Engineer: What surface of the target does this binder cover?

Analyst: A helix, a neighbouring strand and nearby loops on a DUF952 domain-containing protein from Acetobacteraceae. The binder, a 69-residue minibinder, lays its first helix across that surface and pairs its second strand with the target's. All structures and binding changes here are computed predictions, not measurements.

Engineer: The target sequence is: MKKQIVYKILTASEYAALVHDGTFPGSLLDISDGFIHMSTADQVTATVDLYFKGQSGLMLAAIDQEVLGPSLRWEVSRAGQIFPHFYGPLTLAAIIRLSPVTRNREGQVEIISH

The starting binder is: DDYEVFIDMIRLYFEQNGIELDDSLTPKELLELYEEYLSKNENVIAIEFYFNDDGELENFFIYFRRKKR

Predicted complex (target, then binder):
């Protein structure tokens, strides 16, 4: 059975704080909304294009959904799509890997399975 | 070109965590320090660096130990 991975896009300063502190309470938007916005592999490119356009130094966190547990909820959000929303702080215990956001020639954010 | 961005991201990690670096560090020395500091974090199990044919950093991955519930 394949493990399902969800993703968080972090700014450079957010990734630095997460690795140093071991926990991440969410972006300003996440805190305002009351949950951490996450993405599936298929949703990452659109998320970067819509909310992070023109920003460099972004990190992609691959997150083990199994570790997040029942505080991860799948809720309807923008454009009527279902997104993973995590009701708790993100900790390094849930992170599989961190890597820079990179794009292929078609402009899609690369999701590298390791 | 992503190379300069990746180098700047790594320098920013040190700066935001209160670690002063000499601006004269070579890219190689910077990556060695980055690996050294990250390896001290108990949650980090591996760091991989990938280089293009010109020897420039092309990508990198930080892997973490997942804690069981």
């Amino acid at each position: 059975m394949k493990k399902q991975i969800v993703y968080k896009i972090l700014t450079a300063s957010e990734y630095a704080a997460l690795v140093h502190d071991g926990t991440f309470p969410g972006s300003l938007l996440d805190i305002s909304d009351g949950f951490i916005h996450m993405s599936t592999a298929d949703q990452v490119t659109a998320t970067v294009d819509l909310y992070f356009k023109g920003q460099s130094g972004l990190m992609l966190a691959a997150i083990d959904q199994e570790v997040l547990g029942p505080s991860l909820r799948w809720e309807v959000s923008r454009a009527g799509q279902i997104f993973p929303h995590f009701y708790g702080p993100l900790t390094l215990a849930a992170i599989i890997r961190l890597s820079p956001v990179t794009r292929n020639r078609e402009g899609q954010v690369e999701i590298i399975s390791h | 070109d992503d190379y300069e961005v990746f180098i700047d991201m790594i320098r920013l990690y040190f700066e935001q965590n209160g670690i002063e670096l000499d601006d004269s560090l070579t890219p190689k020395e910077l990556l060695e320090l980055y690996e050294e500091y990250l390896s001290k974090n108990e949650n980090v199990i591996a760091i991989e660096f990938y280089f293009n044919d010109d020897g420039e950093l092309e990508n990198f991955f930080i892997y973490f130990r997942r804690k069981k519930r």

Taking that as the current lead, does swapping in Ile10Asn, Ile62Tyr and Arg66Trp make a stronger or weaker binder?

Analyst: Much weaker, by prediction, with no reliable pose. In the lead, Ile10 grazes target Tyr15, Ile62 pairs backbones with target Leu98, and Arg66 forms a salt bridge with target Asp64. Any of the swaps could be responsible.

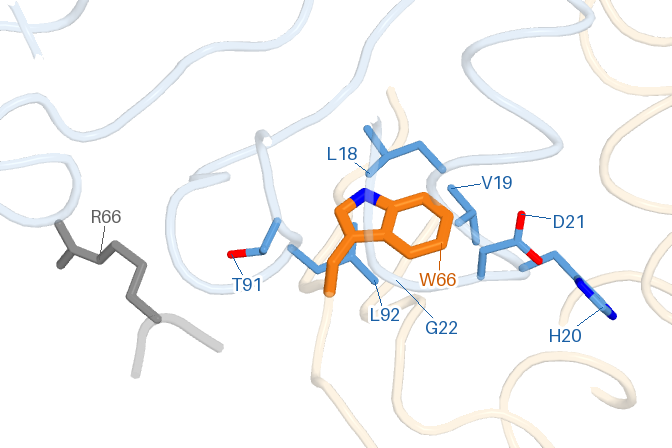
Arg66Trp, with the variant laid onto the earlier pose and target Leu18 to Gly22, Thr91 and Leu92 drawn; old side chains are gray, new ones orange and target residues blue. These views use one predicted model apiece and draw its polar contacts as dashes; the text follows the consensus of the predictions, so the two can differ.

Engineer: Do Met9Ile and Asn43Leu hurt or help?

Analyst: They hurt predicted binding, and the pose shifts. Met9 reaches target Gly57, Met59 and Pro100, whereas the shorter, branched isoleucine meets target Ala12 and Tyr15. Position 43 keeps touching target Leu92.

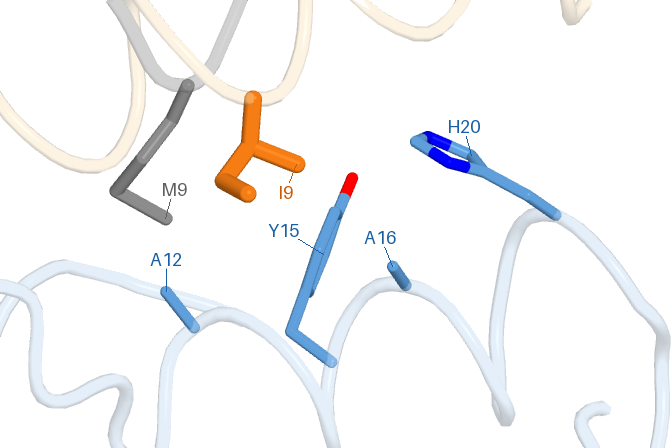
Met9Ile near target Ala12, Tyr15 and Ala16, with the old binder laid onto the new pose.

Engineer: Are Tyr34Phe, Glu48Asn and Phe64Tyr a gain, a loss or neutral?

Analyst: A large predicted loss, with placement uncertain. Phe34 lacks the hydroxyl that bonds to target Tyr15. Tyr64 adds one where Phe64 nestles against target Leu92, Ile95, Arg97 and Leu98, a mostly greasy patch. Glu48 has no lasting target contact to lose.

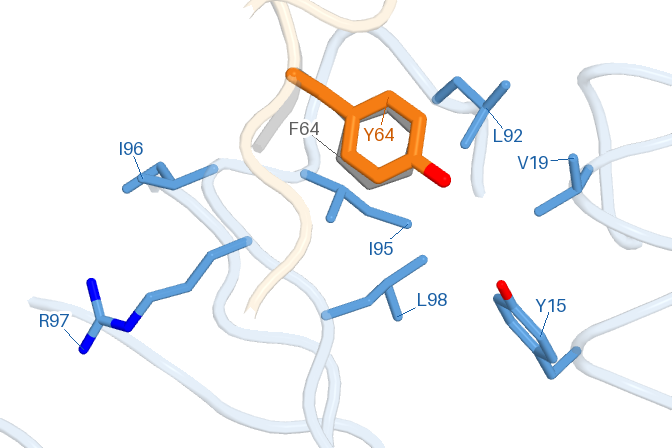
Phe64Tyr with target Leu92 and Ile95 to Leu98.

Engineer: What would you anticipate from Met9Tyr with Tyr13Trp?

Analyst: A predicted decline. Tyr9 adds target Leu58 but loses the backbone hydrogen bond to target Tyr15, while Trp13 gives up target Val19. Binder Val5 leaves target Ser56, so the bulkier residues may seat the helix less well.

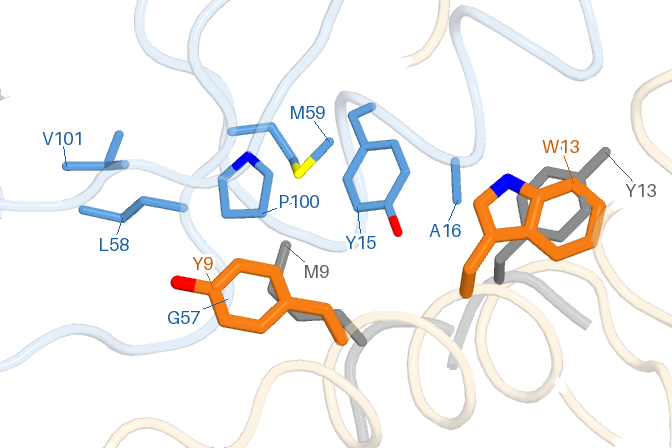
Met9Tyr and Tyr13Trp with target Tyr15, Ala16, Leu58 and Met59.

Engineer: With Asp2Arg, Leu12Thr and Arg66Gln, would binding stay the same?

Analyst: No, it is predicted to increase, making this the current lead. Arg2 gains target Thr102, and Thr12 still touches target Ala12. Gln66 trades the salt bridge for a hydrogen bond to target Ile95's backbone and packing against target Ile96. It also removes a positive charge near target Lys3, which may help.

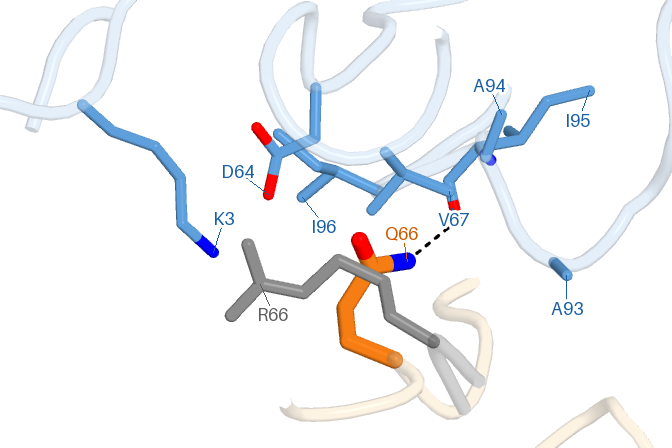
Arg66Gln with target Lys3, Asp64, Ile95 and Ile96.

Engineer: Do Gln16Val and Gln66Val reduce affinity?

Analyst: No, predicted affinity rises, and both carry forward in the current lead. Val16 adds target Ala17 to Ser13 and Ala16, a surface of small residues that plausibly suits a compact side chain. Val66 loses glutamine's hydrogen bond but rests against target Asp64 and Ile96. Binder Asn17 and Lys67 each gain a hydrogen bond to target backbone.

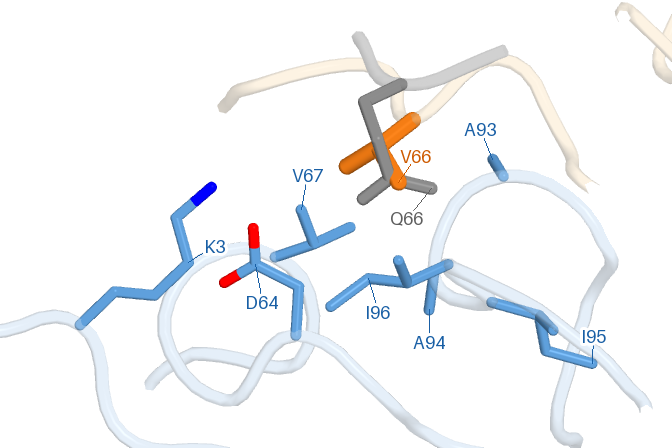
Gln66Val with target Asp64, Ile95 and Ile96.

Engineer: Is the design with Met9Leu and Tyr13Phe stronger or weaker?

Analyst: Neither, it is modelled about on par, so the lead stays. Leu9 keeps target Gly57 and Met59 but loses Pro100. Phe13 retains target Ala16 and Val19 and adds Tyr15, suggesting the hydroxyl is dispensable.

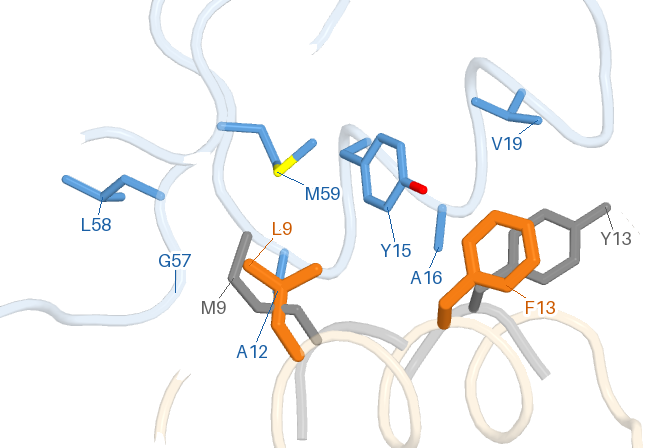
Met9Leu and Tyr13Phe with target Tyr15, Ala16, Val19 and Met59.

Engineer: Do Val16Tyr and Phe61Lys hurt or help?

Analyst: They hurt in the model. Tyr16 keeps only target Ala16 of valine's partners. Lys61 still touches target Ile112 but exchanges Ser99 for Arg97, a potentially unfavorable neighbour for a positive charge.

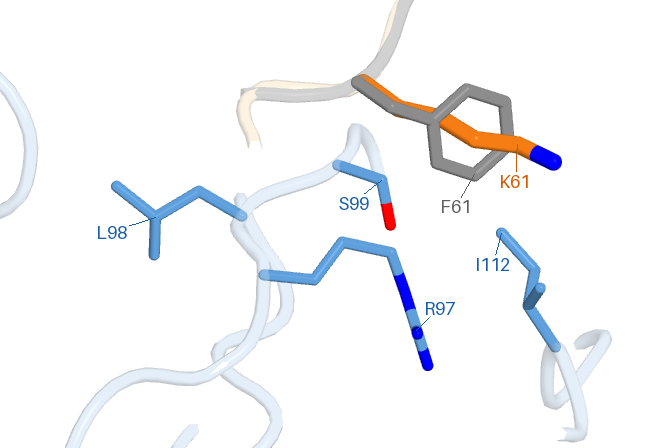
Phe61Lys with target Arg97, Ser99 and Ile112.

Engineer: Gain, loss or neutral for Val16Glu with Lys67Leu?

Analyst: A computed loss. Glu16 drops target Ala17, and binder Asn17 loses its hydrogen bonds to target Ala16 and His20. Leu67 preserves the contacts with target Ala93, so I suspect the charge at 16 more.

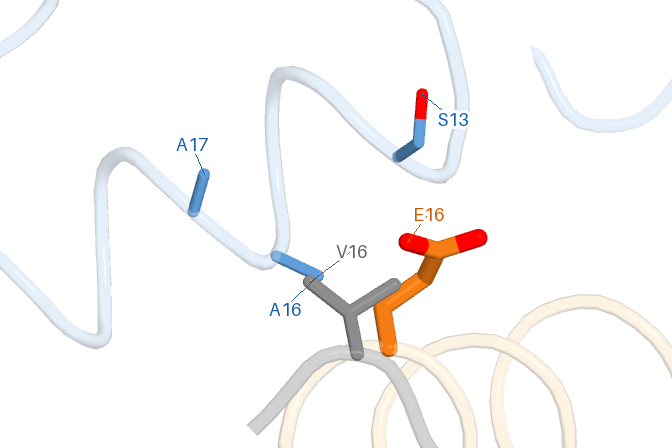
Val16Glu with target Ser13, Ala16 and Ala17.

Engineer: What do you expect from Arg2Asn, Leu38Glu, Phe61Trp and Lys68Arg?

Analyst: A steep predicted decline. Asn2 lets go of target Thr102, Glu38 puts a charge near target Val19, and binder Met9 and Asn17 lose hydrogen bonds. Trp61 keeps phenylalanine's partners, and Arg68 even gains salt bridges to target Asp64 and Glu66. The contacts don't fully explain so large a drop.

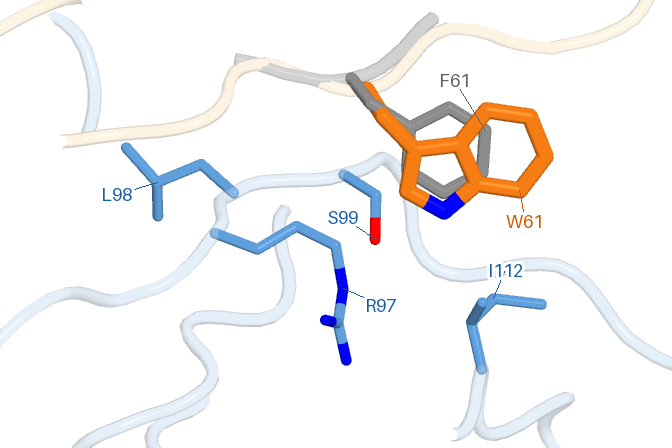
Phe61Trp with target Ser99 and Ile112.

Engineer: Would binding hold steady with Met9Tyr, Asn17Ser and Arg69His?

Analyst: No, it is expected to decrease. Tyr9 gains a hydrogen bond to target Leu58's backbone, but binder Arg2 and Val5 lose their contacts, perhaps displaced by the ring. Ser17 touches target His20 without asparagine's hydrogen bonds, and His69 loses a marginal contact.

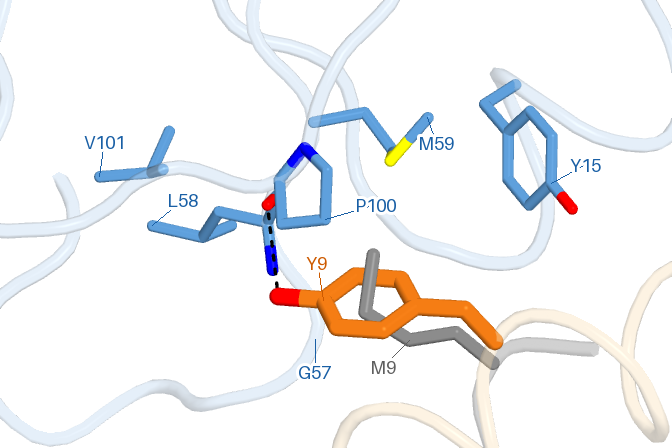
Met9Tyr with target Tyr15, Leu58, Met59 and Pro100.

Engineer: Do Val5Thr, Phe6Tyr, Tyr13Phe and Phe60Tyr reduce affinity?

Analyst: No, predicted affinity seems steady, and the lead stands. Tyr6 and Tyr60 both still lie against target Pro100, so hydroxyls appear tolerated there. Phe13 again adds target Tyr15, while Thr5 only brushes target Ser56.

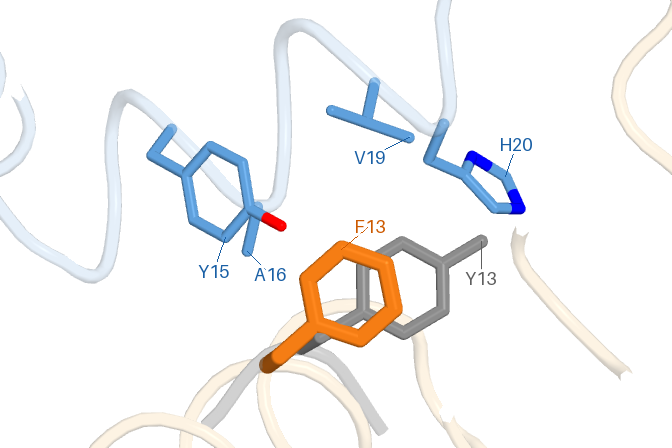
Tyr13Phe with target Tyr15, Ala16 and Val19.

Engineer: Stronger or weaker with Ile10Ser, Asn41Trp and Tyr63Ile?

Analyst: Far weaker in prediction, without a trustworthy pose. Trp41 replaces an amide that bonds to target Val19's backbone, and Ile63 removes a ring resting on target Arg97. Ile10 hardly meets the target, so serine might instead disturb the binder's own core.

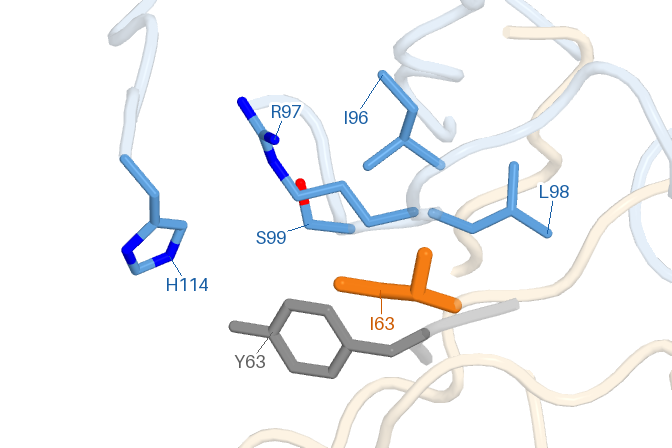
Tyr63Ile near target Ile96, Arg97 and Leu98, with the variant laid onto the earlier pose.

Engineer: Do Val16Ile, Phe61Leu, Tyr63Gly and Lys67Ile hurt or help?

Analyst: They hurt modelled binding. Ile16 loses target Ala17, and Leu61 shifts from target Ser99 to Arg97. Gly63 gives up nearly all contact with that arginine and may loosen the strand. Ile67 keeps only its backbone bond to target Ala93.

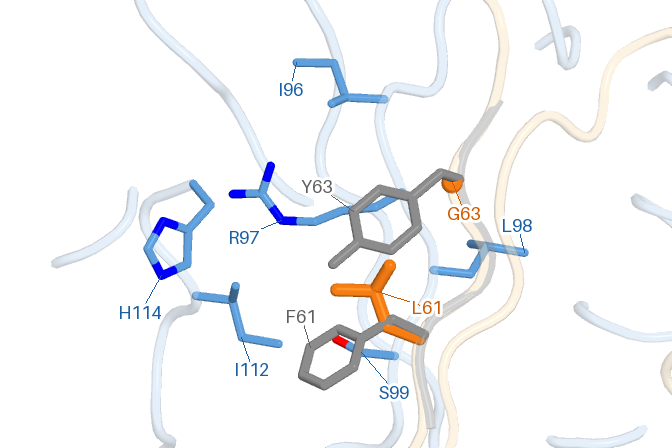
Phe61Leu and Tyr63Gly with target Arg97, Ser99 and Ile112.

Engineer: How would you label Ile10Val, Asn17Gln, Phe61Leu and Phe64Gln?

Analyst: A large computed loss, with no dependable placement. Gln64 offers a polar amide to the greasy patch around target Leu92 and Leu98, a plausible cause. But Val10 and Leu61 also trim hydrophobic bulk, and Gln17 lengthens a hydrogen-bonding side chain.

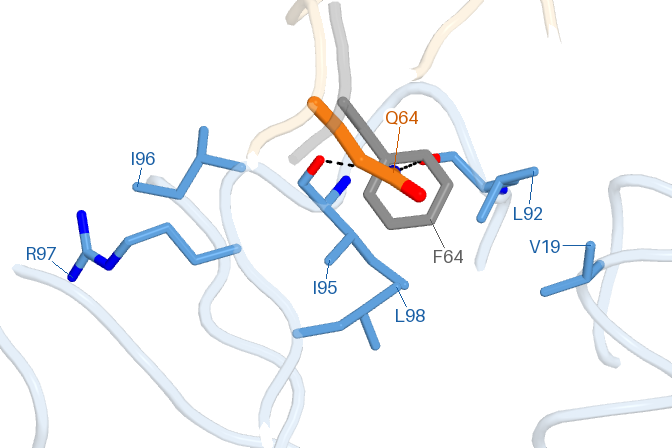
Phe64Gln with target Leu92, Ile95 and Leu98.

Engineer: What do you anticipate for Tyr13Val with Val66Glu?

Analyst: A decline in predicted binding. Val13 touches target Tyr15 and Ala16 but falls short of Val19. Glu66 forms a salt bridge with target Lys3, yet abandons target Asp64 and Ile96, and binder Lys67 loses its backbone bond to target Ala93.

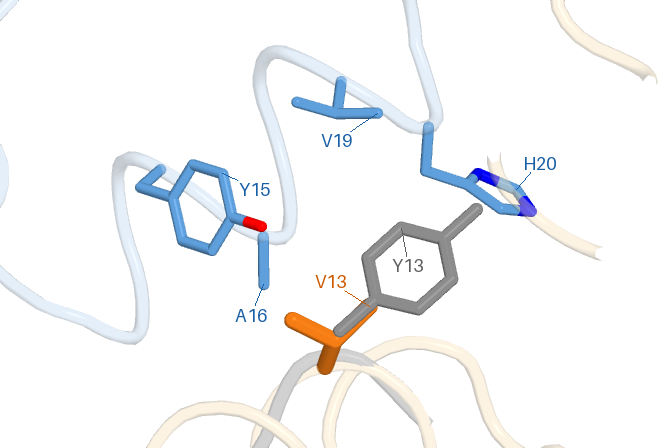
Tyr13Val with target Tyr15, Ala16 and Val19.

Engineer: Would Arg2Gln, Ile62Leu and Phe64Trp leave binding unchanged?

Analyst: No, it is predicted to fall sharply, and the pose is unresolved. Trp64 may be too big for phenylalanine's site. Leu62 could also weaken the strand that pairs with target Leu98, and Gln2 replaces the arginine reaching target Thr102.

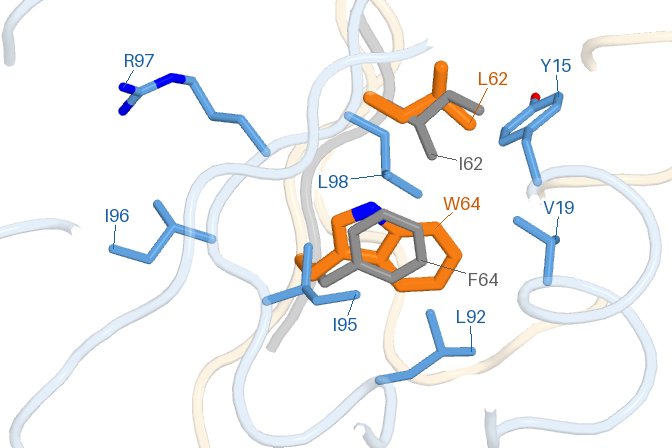
Phe64Trp and Ile62Leu with target Leu92 and Ile95 to Leu98.

Engineer: Do Asn43Trp, Phe64Glu and Arg69Asn reduce affinity?

Analyst: Yes, predicted affinity drops greatly, and no convincing pose emerges. Glu64 would bury a charge against hydrophobic residues, and Trp43 could crowd target Leu92. Arg69 has only a faint contact to lose.

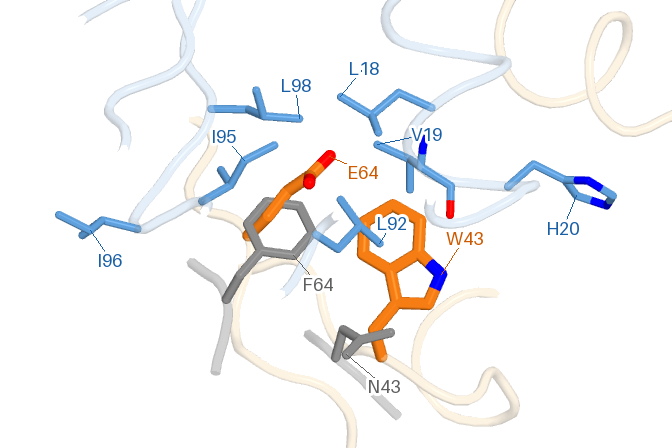
Phe64Glu and Asn43Trp near target Leu92, Ile95 and Leu98, with the variant laid onto the earlier pose.

Engineer: Is the design with Met9Leu, Asn17Ala, Glu20Pro and Val66Gln stronger or weaker?

Analyst: Stronger, by prediction, and it becomes the current lead. Leu9 keeps all of methionine's contacts here and adds packing on target Ala12 and Tyr15. Ala17 loses its hydrogen bonds but still meets target His20, as binder Tyr13 now does. Gln66 restores the bond to target Ile95. Pro20 makes no lasting contact but may stiffen its loop. No single swap can take the credit.

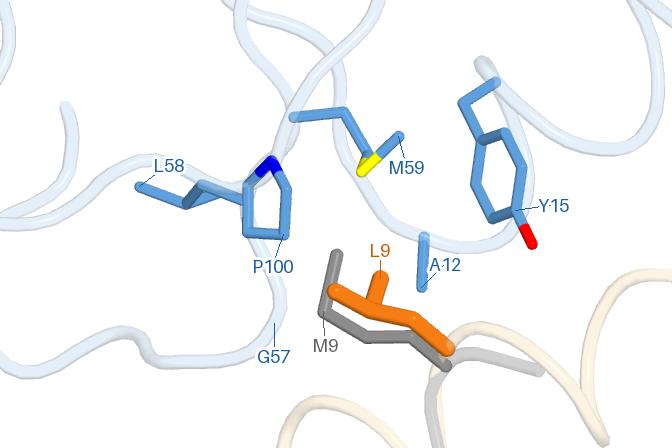
Met9Leu with target Ala12, Tyr15, Gly57, Met59 and Pro100.

Engineer: Which design is best overall?

Analyst: That one, predicted to bind far better than the start, with a confidently modelled interface. It carries Asp2Arg, Met9Leu, Leu12Thr, Gln16Val, Asn17Ala, Glu20Pro and Arg66Gln.

Its sequence is: DRYEVFIDLIRTYFEVAGIPLDDSLTPKELLELYEEYLSKNENVIAIEFYFNDDGELENFFIYFRQKKR

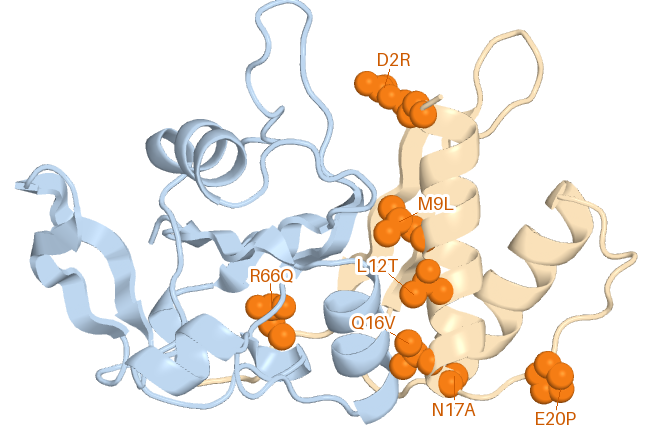
The whole final complex, with the target pale blue, the binder pale orange and side chains that differ from the start as orange spheres.

Engineer: So what does this target want from a binder?

Analyst: The swaps all come in groups, so these preferences are inferences. On the binder's first helix, the predictions favor leucine or methionine at 9 against target Tyr15, Met59 and Pro100, tyrosine or phenylalanine at 13 over target Val19, and compact valine at 16. Arg2 reaching target Thr102 accompanies a gain.

On its second strand, they favor backbone pairing with target Ile96 and Leu98, aromatic rings at 60 and 63, and phenylalanine at 61 and especially 64. Just beyond, uncharged glutamine or valine suits position 66, beside target Ile96. The leads all retain the hydrogen bonds from binder Tyr34 and Asn41.

Avoid tyrosine or isoleucine at 9, bulk or charge at 16, and replacing binder Phe64, Ile62 or Ile10, since every design that changes one of those loses its predicted pose. An extra salt bridge is no assurance of better predicted binding.